# Antibody Fv design against Plasmodium mitochondrial ribosomal protein S6-2

Target, Plasmodium mitochondrial ribosomal protein S6-2 (residues unprefixed): MVLYESYIALNKHIKKDDVKNLMKNFNFIVNKHNGNIISINDLGWRKFAFCIKKPNVGTFHFGRFYCITFYSNGKSIKDLNEFFHSNTFILRFLNVKMKYRSNFLVAPFSYINE

Starting Fv (heavy chain H:, light chain L:, each numbered sequentially): VH: EVQLQQSGAELVKPGASVKLSCTASGFTFNFNGIHWVKQRPEQGLEWIGRIFPDLGIKKYDPKFQGKATITADTSSNTAYLQLSSLTSEDTAVYYCARLTYESYWGQGTTLTVSS VL: DIVLTQSQKFMSTSVGDRVSVTCKASQNDVYLLAWYQQKPGQSPKALIYSISTRQSGVPDRFTGSGSGTDFTLTISNVQSEDLAEYFCQQQDAYTYTFGGGTKLEIK

The two are predicted to dock like this:
Amino acid sequence: MVLYESYIALNKHIKKDDVKNLMKNFNFIVNKHNGNIISINDLGWRKFAFCIKKPNVGTFHFGRFYCITFYSNGKSIKDLNEFFHSNTFILRFLNVKMKYRSNFLVAPFSYINE
Amino acid sequence: EVQLQQSGAELVKPGASVKLSCTASGFTFNFNGIHWVKQRPEQGLEWIGRIFPDLGIKKYDPKFQGKATITADTSSNTAYLQLSSLTSEDTAVYYCARLTYESYWGQGTTLTVSS
Amino acid sequence: DIVLTQSQKFMSTSVGDRVSVTCKASQNDVYLLAWYQQKPGQSPKALIYSISTRQSGVPDRFTGSGSGTDFTLTISNVQSEDLAEYFCQQQDAYTYTFGGGTKLEIK
Repeated sequence: MVLYESYIALNKHIKKDDVKNLMKNFNFIVNKHNGNIISINDLGWRKFAFCIKKPNVGTFHFGRFYCITFYSNGKSIKDLNEFFHSNTFILRFLNVKMKYRSNFLVAPFSYINE
Repeated sequence: EVQLQQSGAELVKPGASVKLSCTASGFTFNFNGIHWVKQRPEQGLEWIGRIFPDLGIKKYDPKFQGKATITADTSSNTAYLQLSSLTSEDTAVYYCARLTYESYWGQGTTLTVSS
Repeated sequence: DIVLTQSQKFMSTSVGDRVSVTCKASQNDVYLLAWYQQKPGQSPKALIYSISTRQSGVPDRFTGSGSGTDFTLTISNVQSEDLAEYFCQQQDAYTYTFGGGTKLEIK
């Protein structure tokens, strides 16, 4: 069990209830593997360095960024990746072990598995 | 500015219940964890639990499971700590706090359980 | 649970001195370690978060350091208003835990 950060960029069309449900699902996955969410930080509206194309959703230049800090293991990370990949509201995501975190506080990016 | 304002001191009888309050201002209450901490002079600081108010997601230290109930009302930006079946061991100062990166503490509420 | 041990319950120092408060964790890879100051009759005040990041408004004489299991709050050029108890705290595990505290006396 180690400390992670998930950086996620959300679609501008996401509604408040969808954000709540996303965070509840995140918590369920983490708790399923005996983990714990430490904090949820709203990093605000940010522009991508390169626009993001999501099939059947559109092209995006901006996203709403969150950083979720949590205590977890590799099983939880696998489930989170599948959850993030299947969620049309998530434009980008990155999971980082705390010991490998960059000193740059720029919103993180990861490739969409498509 | 971030502020956490707690309710006033309480004097209660053993066996009763009490509900302490903590009103936040100057930050987005909904996704920020609001924590409750117990302090007794000889026992130091003990983490009771935390709530993410708008999500209703709670976590308790096992020692407080069944003793403490944490709730929140996002419309009033207020979190609550309810303590049940009070005993003399519940006599303490209770703090609410935001314990994430930058931390902020309320002024504390003194609870006295006296027969 | 991560147990935090502050081996010195009491420390005595003088104005202008440099003092170090230590905190030892029961396991490795602690990253969300914080330091708090509590003056007599007051609530805790945050000094340091994430081992070494000073909270806004905290004087530069307060410095956090350490890694692994060993963490230190250093107070340089101690002032009379630094009379307080100092606690470490971790948020790296299932439950949050505090060190037992170190009371700093200033002569």

All structures and binding effects here are computed, not measured, and may be mistaken.

## Variant 1

Changing H:Phe31 to Tyr, H:Ile57 to Leu and L:Tyr96 to Trp gave far lower predicted affinity than the parent, the starting Fv. H:Phe31 (CDR-H1) had packed against Val19, Ile40 and Tyr66, H:Ile57 (CDR-H2) against Asn27, and L:Tyr96 (CDR-L3) against Ile38, also hydrogen-bonding to its backbone. The variant had no reliable pose, but an added hydroxyl may suit the hydrophobic patch around H:Phe31 poorly.

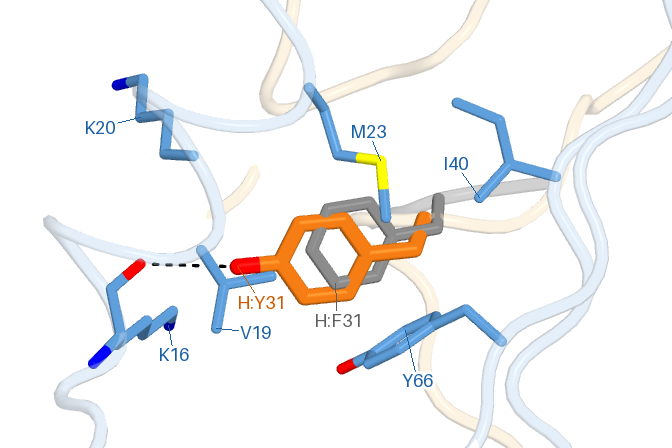
H:Phe31 to Tyr near Val19, Ile40 and Tyr66, with the old side chain gray, the new one orange and target residues blue. Here and below, any dashes link polar atoms that lie close in one sampled model; a bond that most other predictions lack is treated as absent in the text.

## Variant 2

Together, H:Lys59 to Arg and L:Ala93 to Tyr were predicted to be deleterious. H:Lys59 (CDR-H2) had rested on Asn36, while L:Ala93 (CDR-L3) grazed Asn36, Ile38 and Tyr71. Two larger side chains may have crowded Asn36, though the new pose was too uncertain to tell.

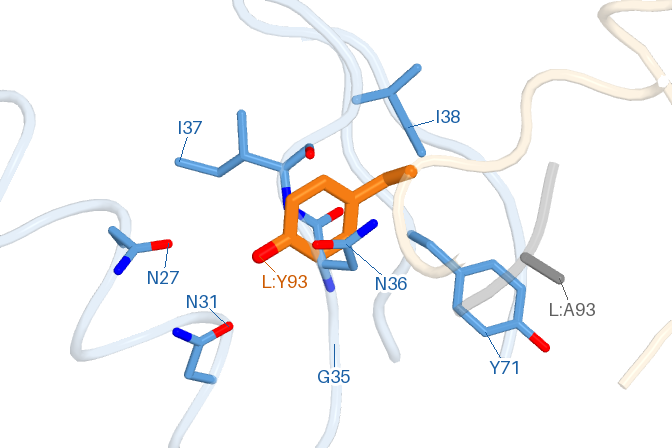
L:Ala93 to Tyr, overlaid on the parent's pose near Asn36, Ile38 and Tyr71.

## Variant 3

With H:Phe52 to Gly, H:Ile57 to Leu and L:Leu32 to Glu, predicted affinity fell sharply. H:Phe52 (CDR-H2) had covered the strand residues Ile37, Ser39 and Ile40, and L:Leu32 (CDR-L1) had touched Leu3. No dependable pose emerged. Removing the ring and putting a charge beside Leu3 could both cost hydrophobic packing.

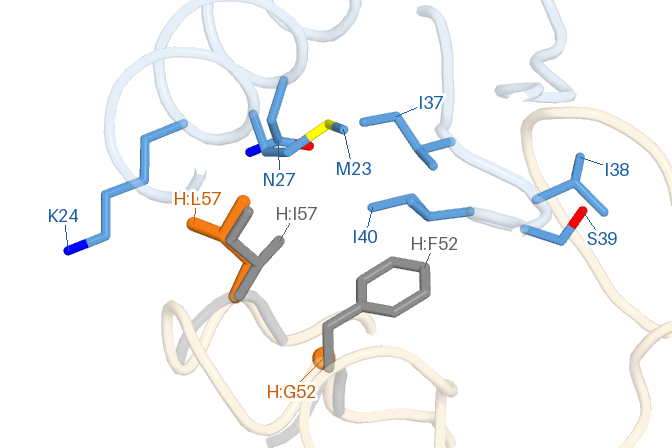
H:Phe52 to Gly and H:Ile57 to Leu, overlaid on the parent's pose near Asn27, Ile37 and Ile40.

## Variant 4

The variant with H:Ile57 to Asn and L:Tyr94 to Ser scored far below the parent in the prediction. H:Ile57 had leaned on Asn27, and L:Tyr94 (CDR-L3) had only brushed Asn36 and Tyr71. Both edits removed nonpolar surface, a possible cause, but the complex could not be modelled confidently.

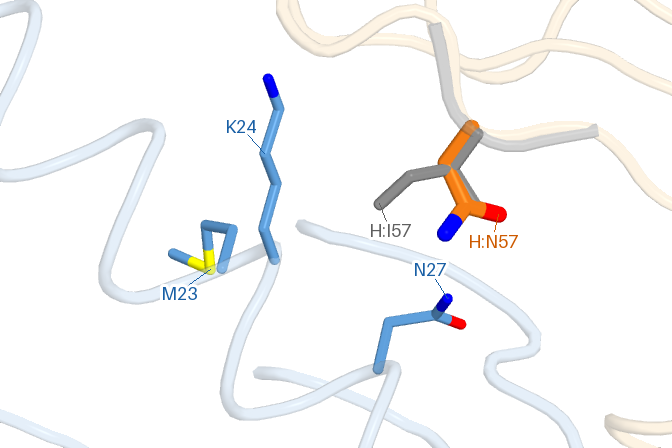
H:Ile57 to Asn, overlaid on the parent's pose near Met23, Lys24 and Asn27.

## Variant 5

Predicted affinity was much lower after H:Phe31 to Arg, H:Ile57 to Leu and L:Asp92 to Gly. L:Asp92 (CDR-L3) had made only glancing contact with Leu3 and Tyr71. The pose was unresolved, but arginine would bring charge to the Val19 and Ile40 patch, near an already lysine-rich helix.

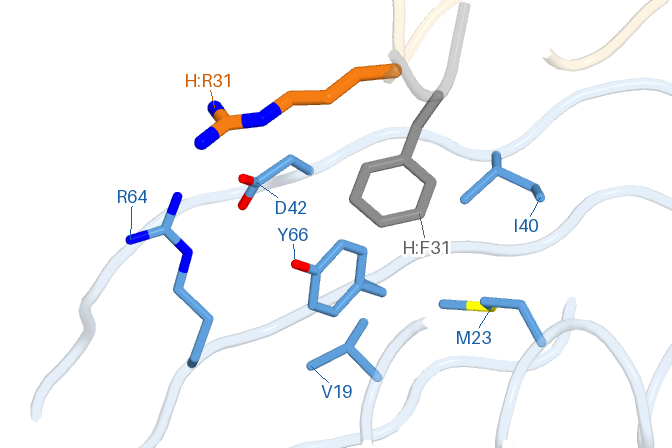
H:Phe31 to Arg, overlaid on the parent's pose near Val19, Ile40 and Tyr66.

## Variant 6

Pairing H:Ile57 to Val with L:Leu32 to Arg was predicted to be strongly deleterious. Valine offers less reach toward Asn27, and arginine replaced a hydrophobic partner of Leu3. Either might have mattered, and no trustworthy pose was available to show the new contacts.

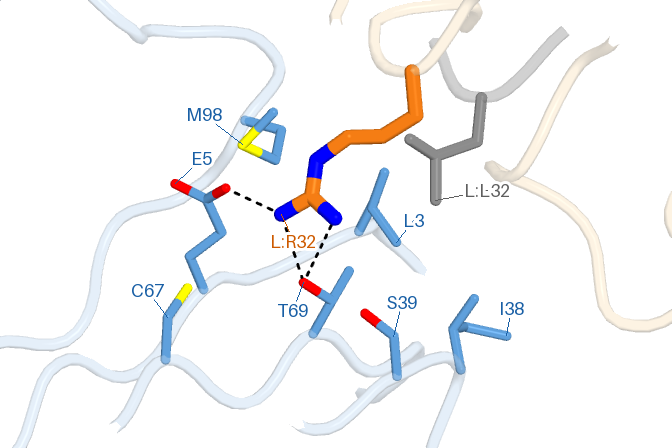
L:Leu32 to Arg near Leu3, Glu5 and Ile38.

## Variant 7

H:Phe52 to Trp, H:Lys59 to Asp and L:Tyr31 to Asp made predicted affinity fall steeply. L:Tyr31 (CDR-L1) had lain against the loop residues Met98 and Lys99. The variant's placement was uncertain. Tryptophan may be too bulky beside Ile37, and the short aspartates may have lost the packing on Asn36 and the loop.

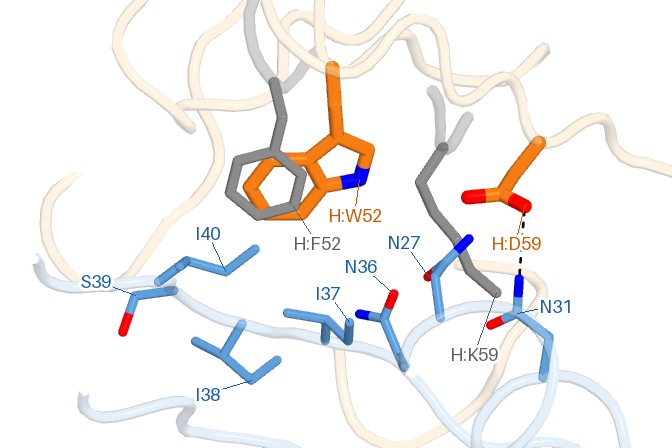
H:Phe52 to Trp and H:Lys59 to Asp near Asn36, Ile37 and Ile40.

## Variant 8

Combining H:Asp54 to Glu, L:Leu33 to Phe and L:Asp92 to Ser gave far lower predicted affinity. H:Asp54 (CDR-H2) had formed a salt bridge with Lys20, whereas L:Leu33 (CDR-L1) had no stable target contact. Glutamate preserves the charge, so the old contacts did not explain the loss, and the new pose was unreliable.

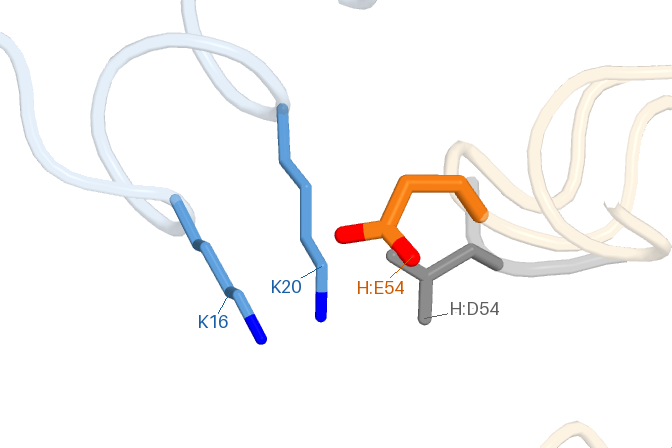
H:Asp54 to Glu, overlaid on the parent's pose near Lys16 and Lys20.

## Variant 9

L:Tyr31 to Asn with L:Tyr96 to Asn was predicted to be about neutral, and the parent was retained. L:Asn31 kept Met98 but lost Lys99, and L:Asn96 gave up both the packing and the backbone hydrogen bond at Ile38. These light-chain contacts therefore appeared dispensable.

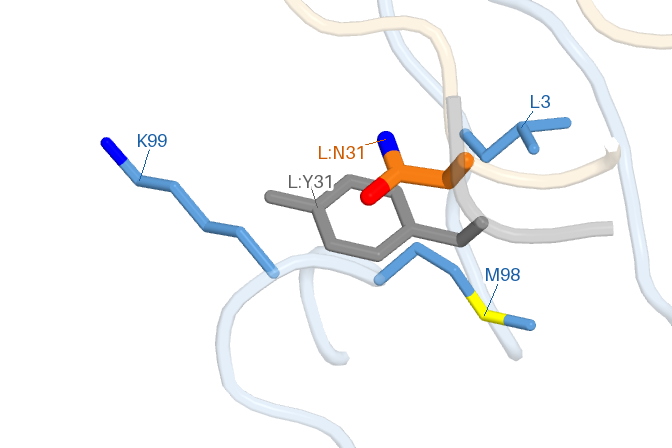
L:Tyr31 to Asn near Leu3, Met98 and Lys99.

## Variant 10

With H:Asn30 to Asp and H:Ile57 to Phe, predicted affinity rose, and this variant became the parent. H:Asn30 (CDR-H1) had lacked a lasting contact, but H:Asp30 formed a salt bridge with Lys16. H:Phe57 extended the packing from Asn27 to Met23 and Lys24. An acid suits this basic helix, and a broad ring can cover methionine and the aliphatic part of lysine, so either edit could have supplied the gain.

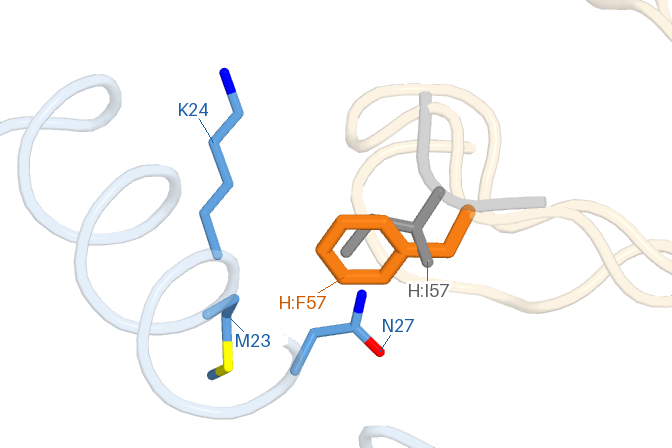
H:Ile57 to Phe near Met23, Lys24 and Asn27.

## Variant 11

Predicted affinity was essentially unchanged by L:Ser50 to Ala, L:Gln91 to Leu and L:Asp92 to Pro, and they were not kept. L:Ala50 (CDR-L2) stayed out of steady contact, and L:Pro92 remained peripheral. Where L:Gln91 (CDR-L3) had skimmed Leu3 and Ile38, leucine packed on Ile38 and its backbone hydrogen-bonded to Tyr71. H:Lys59 gained a hydrogen bond to Asn36 and L:Tyr31 reached Leu3 and Tyr71, but L:Tyr96 lost its Ile38 packing, perhaps offsetting these gains.

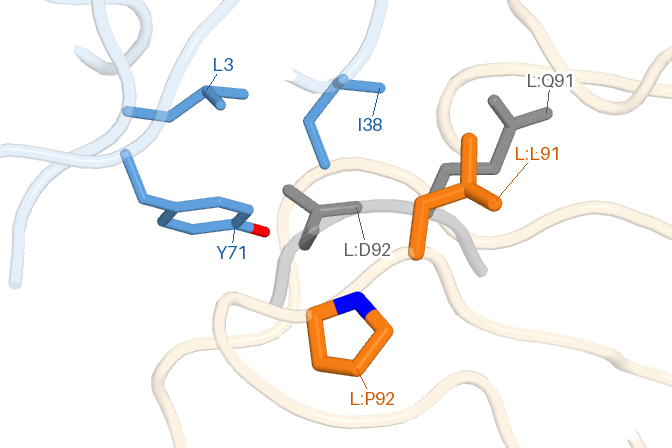
L:Gln91 to Leu and L:Asp92 to Pro near Leu3, Ile38 and Tyr71.

## Variant 12

The edits H:Phe52 to Trp and H:Asp54 to Asn scored far below the parent in the model. H:Asp54 had by now bridged both Lys16 and Lys20, which neutral asparagine cannot do. Tryptophan may again have crowded the strand around Ile37, although no credible pose confirmed either idea.

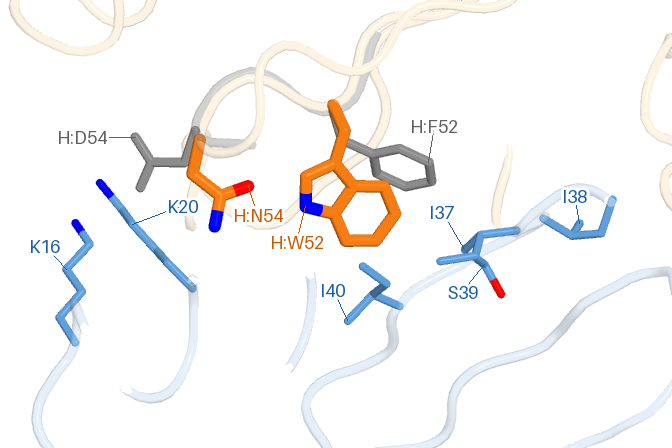
H:Phe52 to Trp and H:Asp54 to Asn, overlaid on the parent's pose near Lys16, Lys20 and Ile37.

## Variant 13

After H:Asp54 to Glu, H:Ser103 to Ala and L:Tyr31 to Phe, predicted affinity was higher, and all three passed into the new parent. H:Glu54 kept the salt bridges to Lys16 and Lys20, suggesting that variant 8 had suffered from its other edits or its different parent. L:Phe31 added Leu3 to the Met98 and Lys99 contacts, plausibly because a ring without a hydroxyl suits that nonpolar surface. H:Ala103 (CDR-H3), like the serine, made no steady contact, while H:Lys59 gained a hydrogen bond to Asn31. No edit could be credited alone.

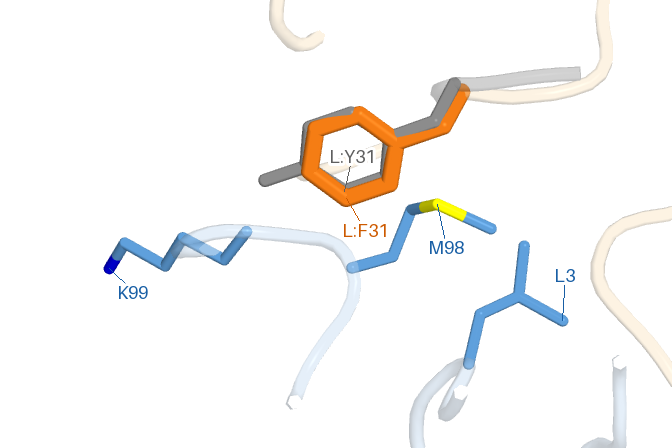
L:Tyr31 to Phe near Leu3, Met98 and Lys99.

## Variant 14

Introducing L:Asp92 to Tyr and L:Tyr96 to Arg was predicted to be highly deleterious. L:Tyr92 packed on Leu3 as the aspartate now did, and L:Arg96 traded Ile38 packing for a hydrogen bond to that residue's backbone. H:Phe31 lost Ile40 and Tyr66, and H:Arg50 lost its hydrogen bond to Asn36. Gains between H:Asp30 and Lys16, H:Phe52 and Ser39, and H:Tyr101 and Glu5 apparently did not compensate. The bulkier CDR-L3 may have shifted the heavy chain on the target.

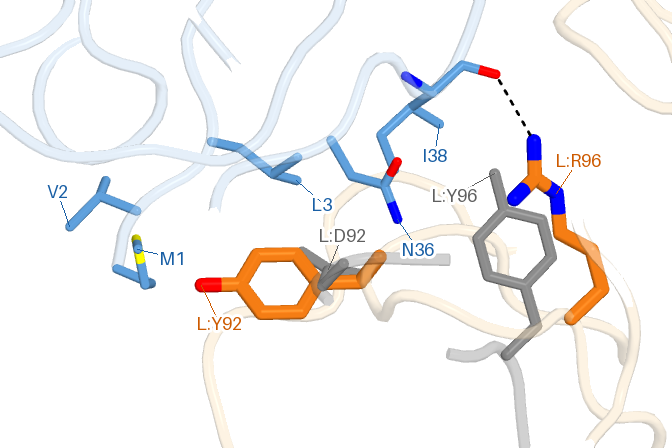
L:Asp92 to Tyr and L:Tyr96 to Arg near Leu3, Asn36 and Ile38.

## Variant 15

H:Lys59 to Ala, H:Thr100 to Asn and L:Ala93 to Asp brought a large fall in predicted affinity. H:Ala59 lost Asn31 and Asn36, H:Asn100 (CDR-H3) exchanged Ser39 packing for a hydrogen bond to Asn41, and L:Asp93 only skimmed Tyr71, on which alanine had packed. H:Asp30 gained the Lys16 salt bridge and L:Tyr94 packed on Asn36. However, H:Arg50 lost its Asn36 hydrogen bond, H:Phe52 lost Ile37 and H:Phe57 lost Met23, suggesting that CDR-H2 had loosened.

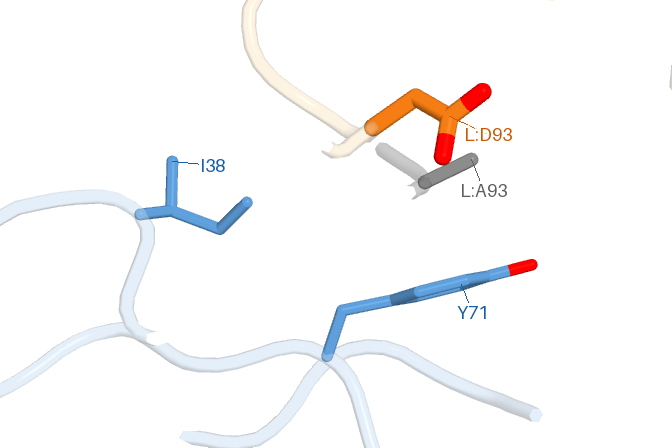
L:Ala93 to Asp near Ile38 and Tyr71.

## Final design

Variant 13 was the best overall, with far higher predicted affinity than the starting Fv and a moderately confident interface. It carried H:Asn30 to Asp, H:Asp54 to Glu, H:Ile57 to Phe, H:Ser103 to Ala and L:Tyr31 to Phe.

Final sequence: VH: EVQLQQSGAELVKPGASVKLSCTASGFTFDFNGIHWVKQRPEQGLEWIGRIFPELGFKKYDPKFQGKATITADTSSNTAYLQLSSLTSEDTAVYYCARLTYEAYWGQGTTLTVSS VL: DIVLTQSQKFMSTSVGDRVSVTCKASQNDVFLLAWYQQKPGQSPKALIYSISTRQSGVPDRFTGSGSGTDFTLTISNVQSEDLAEYFCQQQDAYTYTFGGGTKLEIK

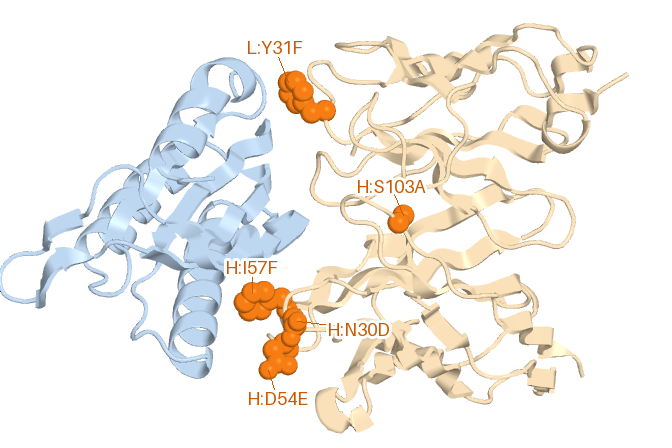
The final complex, with the target pale blue, the binder pale orange and side chains that differ from the start as orange spheres.

## What the predictions favored

The heavy chain carried most of the modelled interface, although no edit was tested alone. Along the target helix, the predictions favored an acid at H:54 facing Lys16 and Lys20, and hydrophobic cover from H:Leu55 and H:Phe57 over Lys20, Met23, Lys24 and Asn27. H:Asp30 may help, but its salt bridge was absent from the final model.

Phenylalanine was preferred at H:31, against Val19, Ile40 and Tyr66, and at H:52, against Ile37. The long polar side chains of H:Arg50 and H:Lys59 supplied hydrogen bonds to Asn31, Asn36 and the Ile37 backbone, while H:Thr100 and H:Tyr101 rested on Ser39 and Asn41. In the light chain, nonpolar L:Phe31 and L:Leu32 suited Leu3, and small L:Ala93 fitted against Tyr71.

Disfavored variants included those that replaced H:Phe31, H:Phe52 or H:Lys59, neutralized H:54, put a charge at L:32, or placed Trp or Arg at L:96. CDR-L3 tolerated some edits, but the predictions argued against any that disturbed the heavy chain's contacts.